Client: The target is a DUF6483 family protein from Neglectibacter, with this sequence: MNGLLTEDYIIRMIHDMVRLLSKILGKQYEQPYGTYEASEIKHSSGLGFPECLYQLADQGEIGRAEDMLFEELDFSDIENLSIALNFYTYLNTFSDDRLEACSFSRDEVLDGLRDCAEEFGVDTALLDAFHD

The starting nanobody is: QVQLQESGGGLVQAGGSLRLSCAASGTILSTYGTGWYRQAPGKERELVAGIFIKGSTYYADSVKSRFTISRDNAKNTVYLQMNSLKPEDTAVYYCAAFKLSGSEPQYWGQGTQVTVSS

Modelled complex:
């Protein structure tokens, strides 16, 4: 009933968190040539680890994809953050009905992204802006 | 300096089994994820199964429950056990190694032909 309006708000929070984290990632590397952009999702050949995550999500195994992400990422290597950002941005394109059919939810997308950023050492004060 | 060599391909009747081996040189299995890919005539190369540094595994829908990827780090070898083979499994199978963040594998083997007759 009111889920669409609530979902739009949380969708924007996830998008805004991805944008914040992308800027933090770019600032941390002091890159002379560019920044990370969420728009690069699924532009690759589709033959590596990120594609495995997307394929699992497409198959309805979102929880397993998330478990694999947290198991395999090297949280001491900030470059791995981009894998997480792309994965959660991809999940954020799913409708709430599609997420629920996969035994997942929009709230879990937000929570997973927040938890992942915390594992990389992002200041929790910055992440607290993206609650509820 | 990094080399991957596949073996175990061949001709098999539908319903049969094959086991592919990928011998890796150096520290590749402790440094990279490893996967089996296949390319059928006229088709794009696709990821069939992967095994990542910490042991997570992935299978394409088309091979789930029929194929099993495994790794023996002591022998620097990755295996693909293929059961209940179908004619559509016919392809050149490649072993490859990839960085976690990479969009495609950094190192490829030469490939081994698998042909499944009906």
């Amino acid at each position: 009933m009111n889920g669409l309006l609530t979902e739009d708000y949380i969708i924007r929070m996830i998008h805004d968190m991805v944008r914040l984290l992308s800027k933090i990632l770019g600032k941390q590397y002091e890159q002379p040539y560019g920044t990370y952009e969420a728009s690069e999702i699924k532009h690759s050949s589709g033959l590596g680890f990120p594609e495995c995550l997307y394929q699992l999500a497409d198959q309805g195994e979102i929880g397993r994809a998330e478990d694999m992400l947290f198991e395999e990422l090297d949280f001491s290597d900030i470059e791995n953050l981009s894998i997480a950002l792309n994965f959660y941005t991809y999940l954020n394109t799913f409708s709430d009905d599609r997420l629920e059919a996969c035994s997942f939810s929009r709230d879990e997308v937000l929570d997973g992204l927040r938890d992942c950023a915390e594992e990389f050492g992002v200041d929790t004060a910055l992440l607290d802006a993206f609650h509820d | 300096q990094v080399q991957l060599q596949e073996s175990g391909g061949g001709l098999v009747q539908a319903g049969g089994s094959l086991r592919l081996s990928c011998a890796a040189s150096g520290t590749i299995l402790s440094t990279y994820g490893t996967g089996w890919y296949r390319q059928a005539p006229g088709k794009e190369r696709e990821l069939v199964a992967g095994i990542f540094i910490k042991g997570s595994t992935y299978y394409a829908d088309s091979v789930k429950s029929r194929f099993t990827i495994s790794r023996d780090n002591a022998k620097n070898t990755v295996y693909l056990q293929m059961n209940s083979l179908k004619p559509e499994d016919t392809a050149v199978y490649y072993c490859a190694a990839f960085k976690l963040s990479g969009s495609e594998p950094q190192y490829w083997g030469q490939g081994t032909q698998v042909t499944v007759s009906s």

Consultant: Every structure and every effect on binding discussed here is computed rather than measured.

Client: With each chain numbered sequentially, true or false: I53H/S56F in the binder's CDR2 strengthens binding.

Consultant: False; predicted binding gets weaker, so the starting design remains the current lead. The binder's Ser56 side chain hydrogen-bonds to target Glu71 and Glu72. Phe56 gives up those bonds while adding contact with target Arg64, and His53 lacks Ile53's backbone bond to Glu72. Losing a hydroxyl beside two acidic residues may hurt, but the two effects can't be separated.

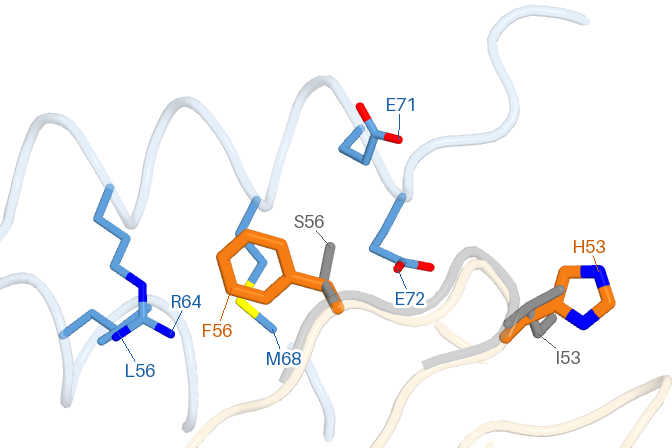
I53H/S56F near target Arg64, Met68, Glu71 and Glu72, with old side chains gray, new ones orange and target residues blue. Dashes in these pictures mark polar contacts in a single prediction; the text goes by what most predictions agree on, which may be fewer bonds.

Client: Estimate whether L100R, in CDR3, improves, impairs or maintains binding.

Consultant: It likely impairs it. Leu100 rests against target Phe49, Glu72, Leu73 and Ile83. Arginine bonds to the Glu72 backbone and reaches Asp74, but leaves Phe49 and Ile83. This largely hydrophobic patch seems to prefer a nonpolar partner.

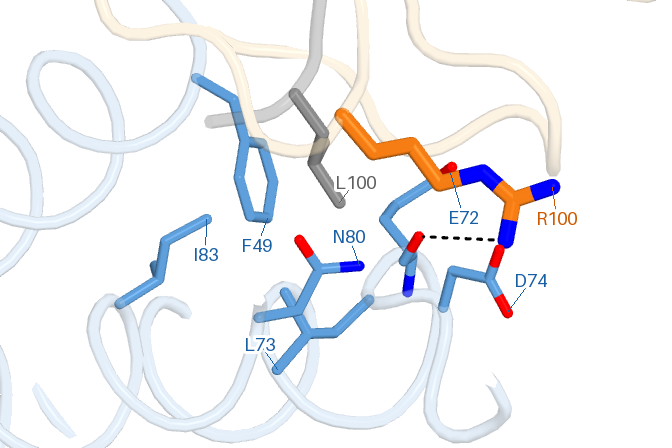
L100R beside target Phe49, Glu72, Leu73, Asp74 and Ile83.

Client: Does F52P/Y58I, in CDR2, reduce the binder's affinity?

Consultant: Yes, predicted affinity falls sharply. In the current lead, Phe52 lies against target Phe49, Cys52, Met68 and Glu72, while Tyr58 covers target Cys52, Gln55 and Leu56. The variant can't be placed reliably, perhaps because removing both rings strips away too much packing against the target's helices.

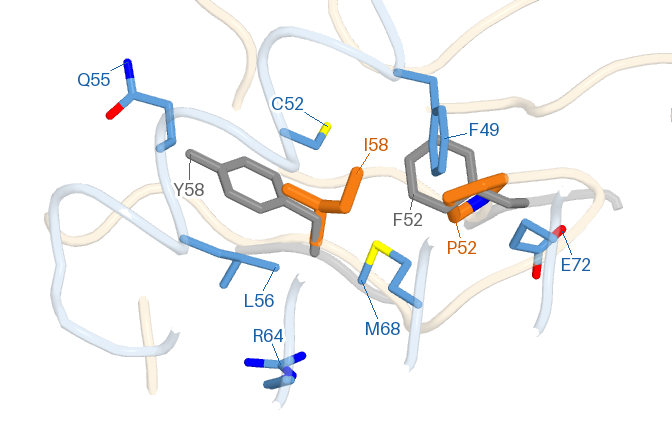
F52P/Y58I laid onto the earlier pose, near target Phe49, Cys52, Leu56 and Met68.

Client: True or false: F98M, in CDR3, strengthens binding.

Consultant: True, predicted binding improves, and this becomes the current lead. Phe98 only grazes target Phe49, whereas Met98 settles against Gly48 in a target loop. Binder Ser103 also gains a backbone-to-backbone hydrogen bond with Gly48. A flexible side chain probably fits this loop more closely than a rigid ring.

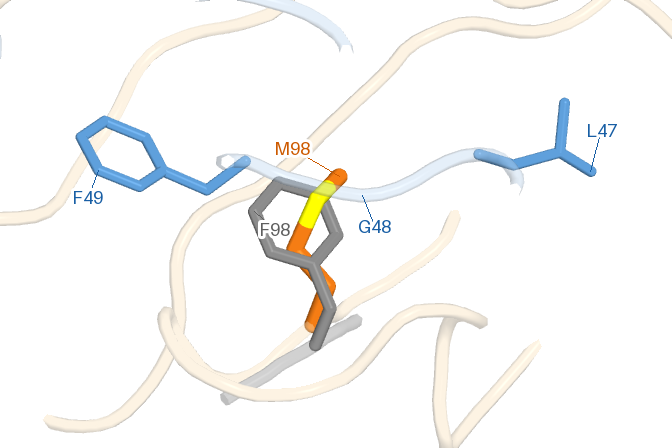
F98M beside target Leu47, Gly48 and Phe49.

Client: What is your estimate for Y58S/G102R: improved, impaired or maintained binding?

Consultant: Likely much impaired. Ser58 retains almost none of the tyrosine's packing, and Arg102 in CDR3 only skims the target, as glycine does. The binder shifts, losing links to target Gln59, Glu61 and Arg64. The missing ring is a plausible cause, though this step doesn't isolate it.

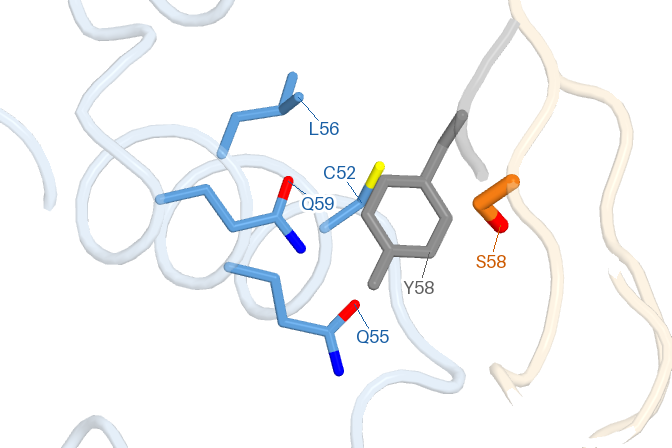
Y58S beside target Cys52, Gln55, Leu56 and Gln59.

Client: Does F52K/S103L reduce affinity?

Consultant: Yes, the computed loss is large, and no dependable pose emerges. Lysine would bring a charge into the hydrophobic site of binder Phe52, which is probably costly. Ser103 holds target Leu47 and Gly48 through its backbone, so the leucine's effect is harder to judge.

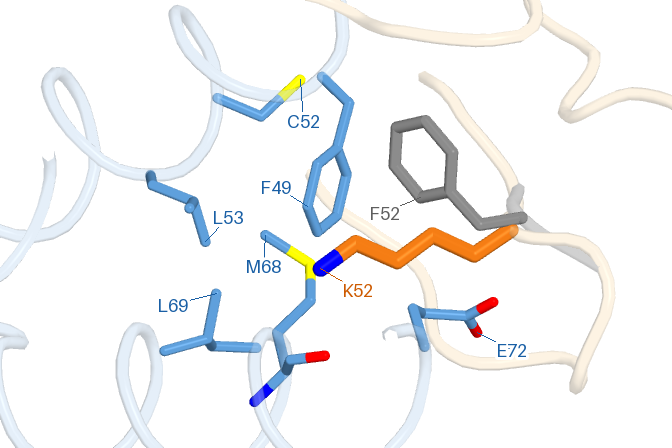
F52K laid onto the earlier pose, among target Phe49, Cys52, Met68 and Glu72.

Client: True or false: S56T/T57A, in CDR2, strengthens binding.

Consultant: False; modelled binding gets much weaker. Thr56 keeps serine's contacts with target Met68 and Glu72, but Ala57 loses the backbone bond to target Arg64. Packing against target Gln55, Gln59 and Glu71 also disappears, despite a new bond from binder Lys54 to target Leu73. These modest replacements may alter how CDR2 sits.

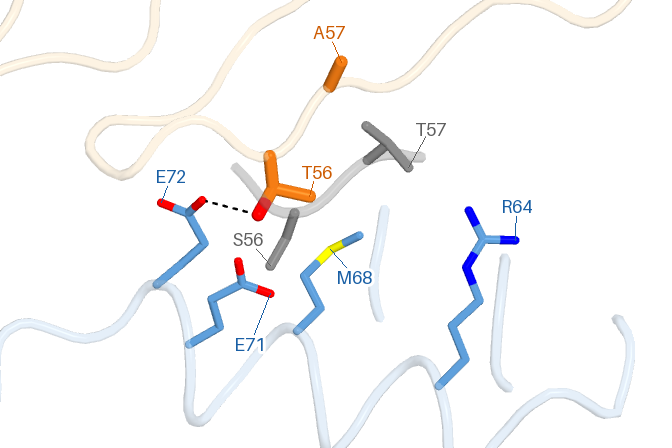
S56T/T57A beside target Arg64, Met68, Glu71 and Glu72.

Client: Would you expect Y58F/L100V to improve, impair or maintain binding?

Consultant: It likely improves it, and both replacements join the current lead. Phe58 keeps the contacts with target Cys52, Gln55 and Leu56, suggesting that the hydroxyl is dispensable. Val100 touches target Phe49, Glu72 and Leu73, where leucine in the preceding lead reaches only the first two. Binder Tyr59 gains a backbone bond to target Gln59, and binder Pro105 meets target Leu47. Neither replacement can take the credit alone.

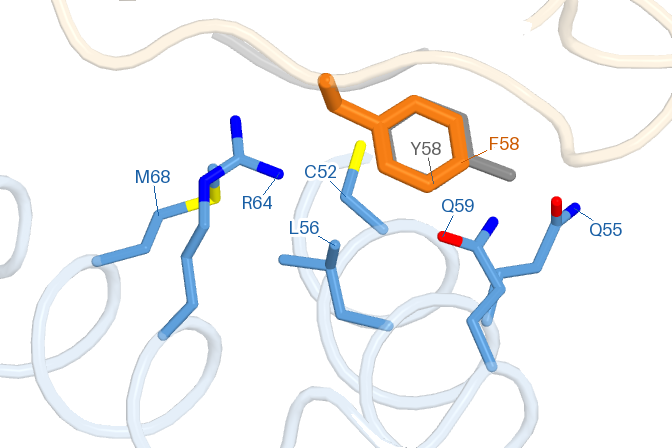
Y58F beside target Cys52, Gln55 and Leu56.

Client: Does S101V, in CDR3, lower affinity for the target?

Consultant: Yes, it is predicted to lower it greatly, leaving the binder without a trustworthy placement. Ser101 only brushes target Asn80 and Ile83, so its contacts don't explain this. The loop may be unable to accommodate a bulkier residue here.

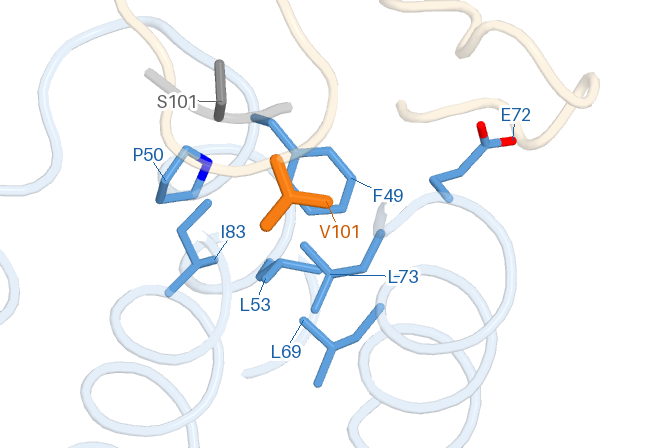
S101V laid onto the earlier pose, near target Phe49, Pro50, Leu73 and Ile83.

Client: True or false: F52M/F58Y strengthens binding.

Consultant: False; it is expected to weaken. Tyr58 touches the same residues as Phe58, while Met52 keeps target Phe49 and Glu72 but loses Cys52 and Met68. Methionine may fill that site less fully than a ring, although the restored hydroxyl could also contribute.

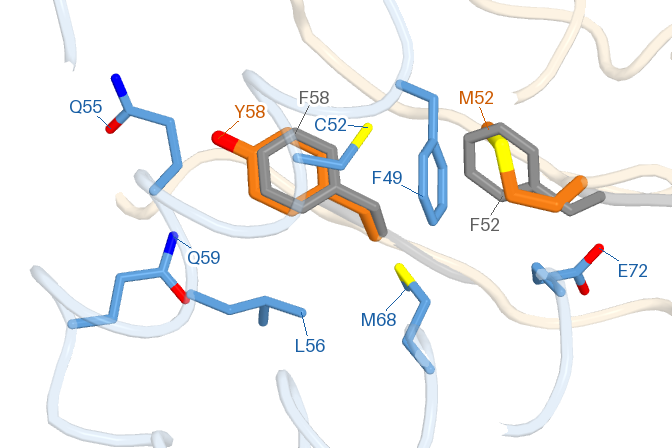
F52M/F58Y among target Phe49, Cys52, Gln55, Leu56 and Met68.

Client: Estimate the effect of M98E/S101R: does binding improve, suffer or hold?

Consultant: It likely suffers badly. Arg101 forms salt bridges with target Asp77 and Glu79, but Glu98 loses methionine's fit against target Gly48, and binder Ser103 loses its backbone bonds to target Leu47 and Gly48. The new charge pairs apparently can't make up for a looser hold on that loop.

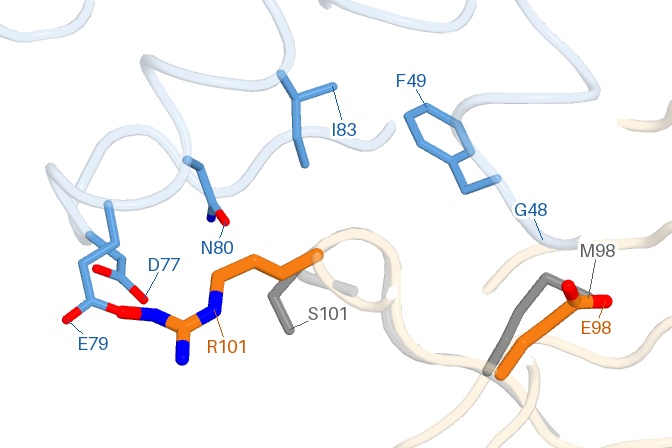
M98E/S101R near target Gly48, Phe49, Asp77 and Glu79.

Client: Does K54V/Y59V, in CDR2, reduce affinity?

Consultant: Yes, by a wide margin in the prediction. Val54 preserves lysine's contacts with target Glu71 and Glu72, but removes a positive charge beside them. Val59 loses the backbone bond to target Gln59, and binder Glu104 parts from target Gly46. Either the charge or the lost contacts could matter.

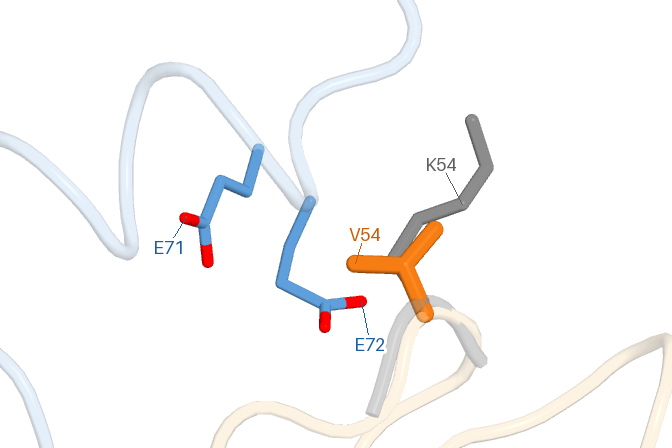
K54V beside target Glu71 and Glu72.

Client: True or false: F52H/P105L tightens binding.

Consultant: False; computed binding is far weaker, and the binder adopts another pose. His52 still meets target Phe49, Cys52 and Met68, but leaves Glu72 and bonds to the backbone of target Leu47. In CDR3, Leu105 loses proline's contact with that same leucine. A polar ring may suit position 52 poorly, but either replacement could drive the rearrangement.

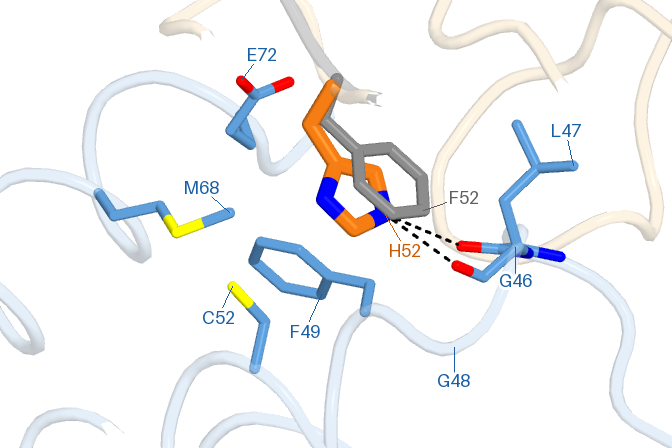
F52H near target Leu47, Phe49, Cys52 and Met68, with the old binder laid onto the new pose.

Client: Is F52I/K54L likely to improve, impair or maintain binding?

Consultant: Likely to impair it severely. The pose is too uncertain for new contacts to be read. This step removes both the ring facing target Phe49 and Met68 and the positive charge near target Glu71 and Glu72, so hydrophobicity alone seems insufficient.

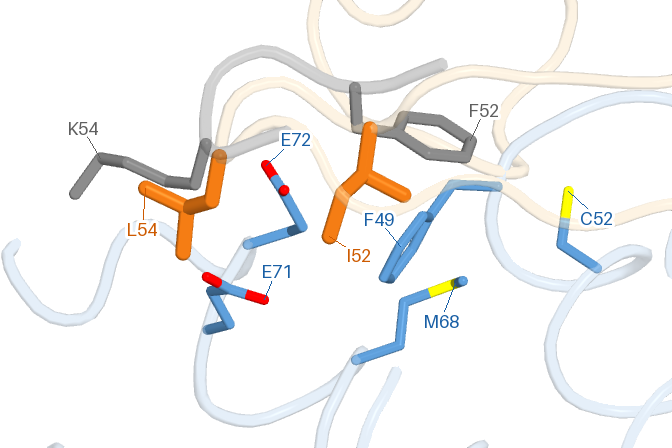
F52I/K54L laid onto the earlier pose, near target Phe49, Met68, Glu71 and Glu72.

Client: Does F52I/S56G reduce affinity?

Consultant: Yes, predicted affinity drops steeply, again with no settled pose. Gly56 lacks the hydroxyl that bonds to target Glu71 and Glu72. Isoleucine at binder position 52 is common to this step and the previous one, which casts suspicion on it without isolating it.

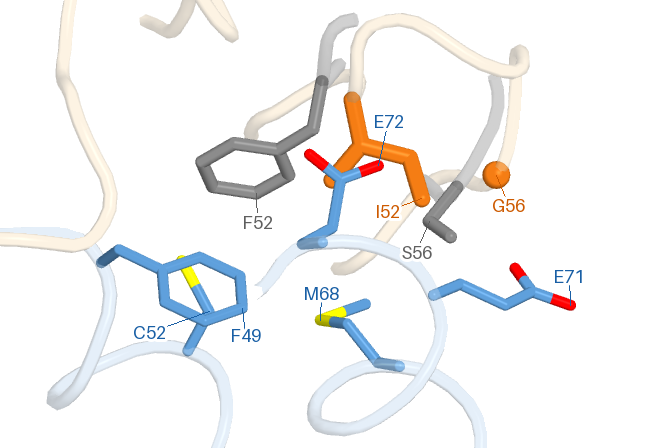
F52I/S56G near target Phe49, Cys52, Met68, Glu71 and Glu72.

Client: True or false: I53P/Y59L strengthens binding.

Consultant: True, modelled binding improves, and both replacements enter the current lead. The contacts don't show why: Pro53 loses isoleucine's backbone bond to target Glu72, and Leu59 simply keeps the one to target Gln59. Proline might stiffen CDR2 in a useful shape, but that is conjecture, and either replacement could be responsible.

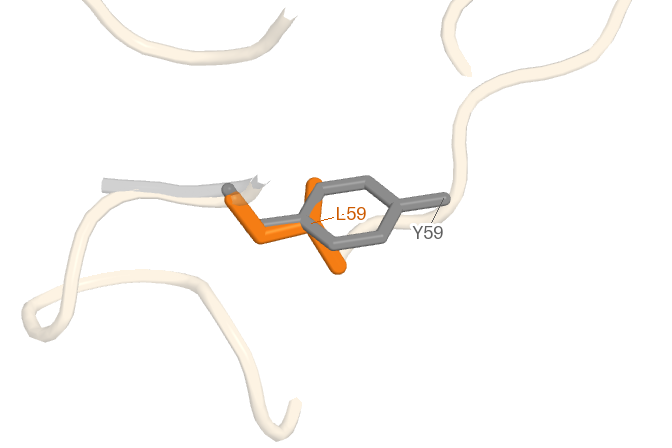
Y59L, with no target residue close enough to be drawn.

Client: Estimate whether K54D improves, impairs or maintains binding.

Consultant: It likely impairs it greatly. Lys54 lies against target Glu71 and Glu72, whereas Asp54 pairs with target Arg64 and touches Met68. The binder shifts, and its Phe52 loses contact with target Glu72. Repulsion from the glutamates is a reasonable inference, consistent with the poor showing of both pairs that make this position neutral.

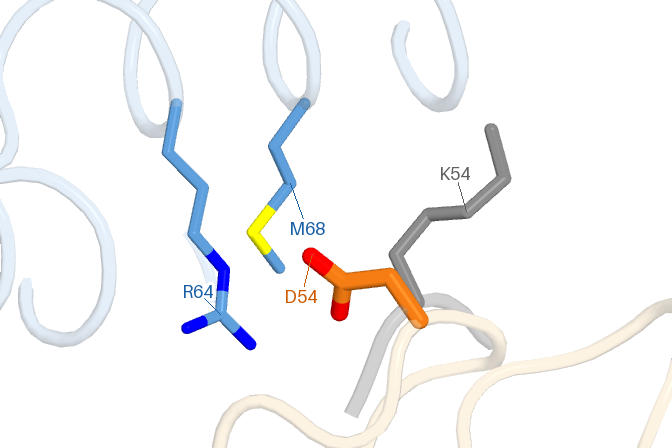
K54D near target Arg64 and Met68, with the old binder laid onto the new pose.

Client: Does L59Y/V100L reduce affinity?

Consultant: Yes, restoring these starting residues lowers predicted affinity. Tyr59 keeps the backbone bond to target Gln59, while Leu100 retains target Phe49 and Glu72 but loses Leu73. Valine may fit that patch better, though this comparison with leucine also involves a second replacement.

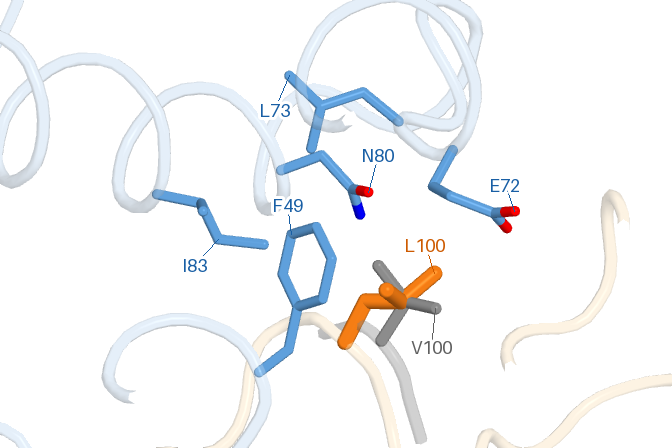
V100L beside target Phe49, Glu72 and Leu73.

Client: Which design comes out best overall?

Consultant: The one carrying I53P/Y58F/Y59L/F98M/L100V, which has a confidently modelled interface and is predicted to bind far better than the start. Its sequence is: QVQLQESGGGLVQAGGSLRLSCAASGTILSTYGTGWYRQAPGKERELVAGIFPKGSTFLADSVKSRFTISRDNAKNTVYLQMNSLKPEDTAVYYCAAMKVSGSEPQYWGQGTQVTVSS

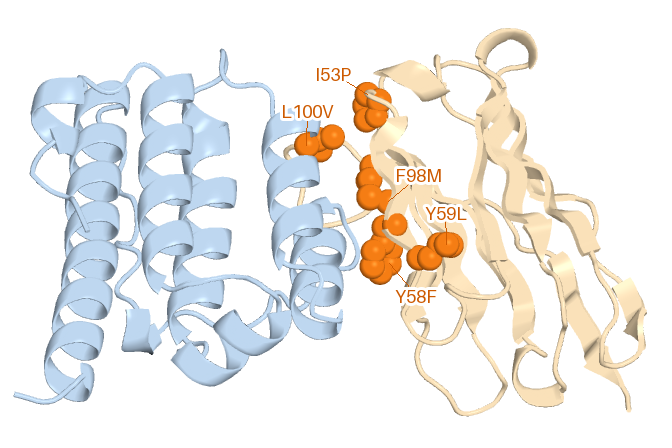
The whole final complex, with the target pale blue, the binder pale orange and side chains that differ from the start as orange spheres.

Client: What does this target want from a binder?

Consultant: The predictions favor aromatic rings against its helices: binder Phe52 on target Phe49, Cys52 and Met68, and binder Phe58 on target Cys52, Gln55 and Leu56. Near target Glu71 and Glu72, they favor a positive Lys54 and a small, hydrogen-bonding Ser56, with the backbone of binder residues 54 to 56 holding Glu72.

In CDR3, they favor flexible, nonpolar Met98 against target Gly48, a compact hydrophobic residue such as Val100, and serine retained at 101. Target Leu47 is held by the binder's Ser103 backbone, Pro105, and framework Tyr37 and Trp108, while framework Lys64 pairs with target Glu61. Binder Pro53 and Leu59 are supported only as a pair, as are Phe58 and Val100.

The predictions argue against losing either ring, putting charge at 52, 98 or 100, making 54 acidic, or enlarging 101, though several of these warnings rest on paired replacements. Above all, they favor preserving close packing and the backbone bonds to the target loop over adding new salt bridges.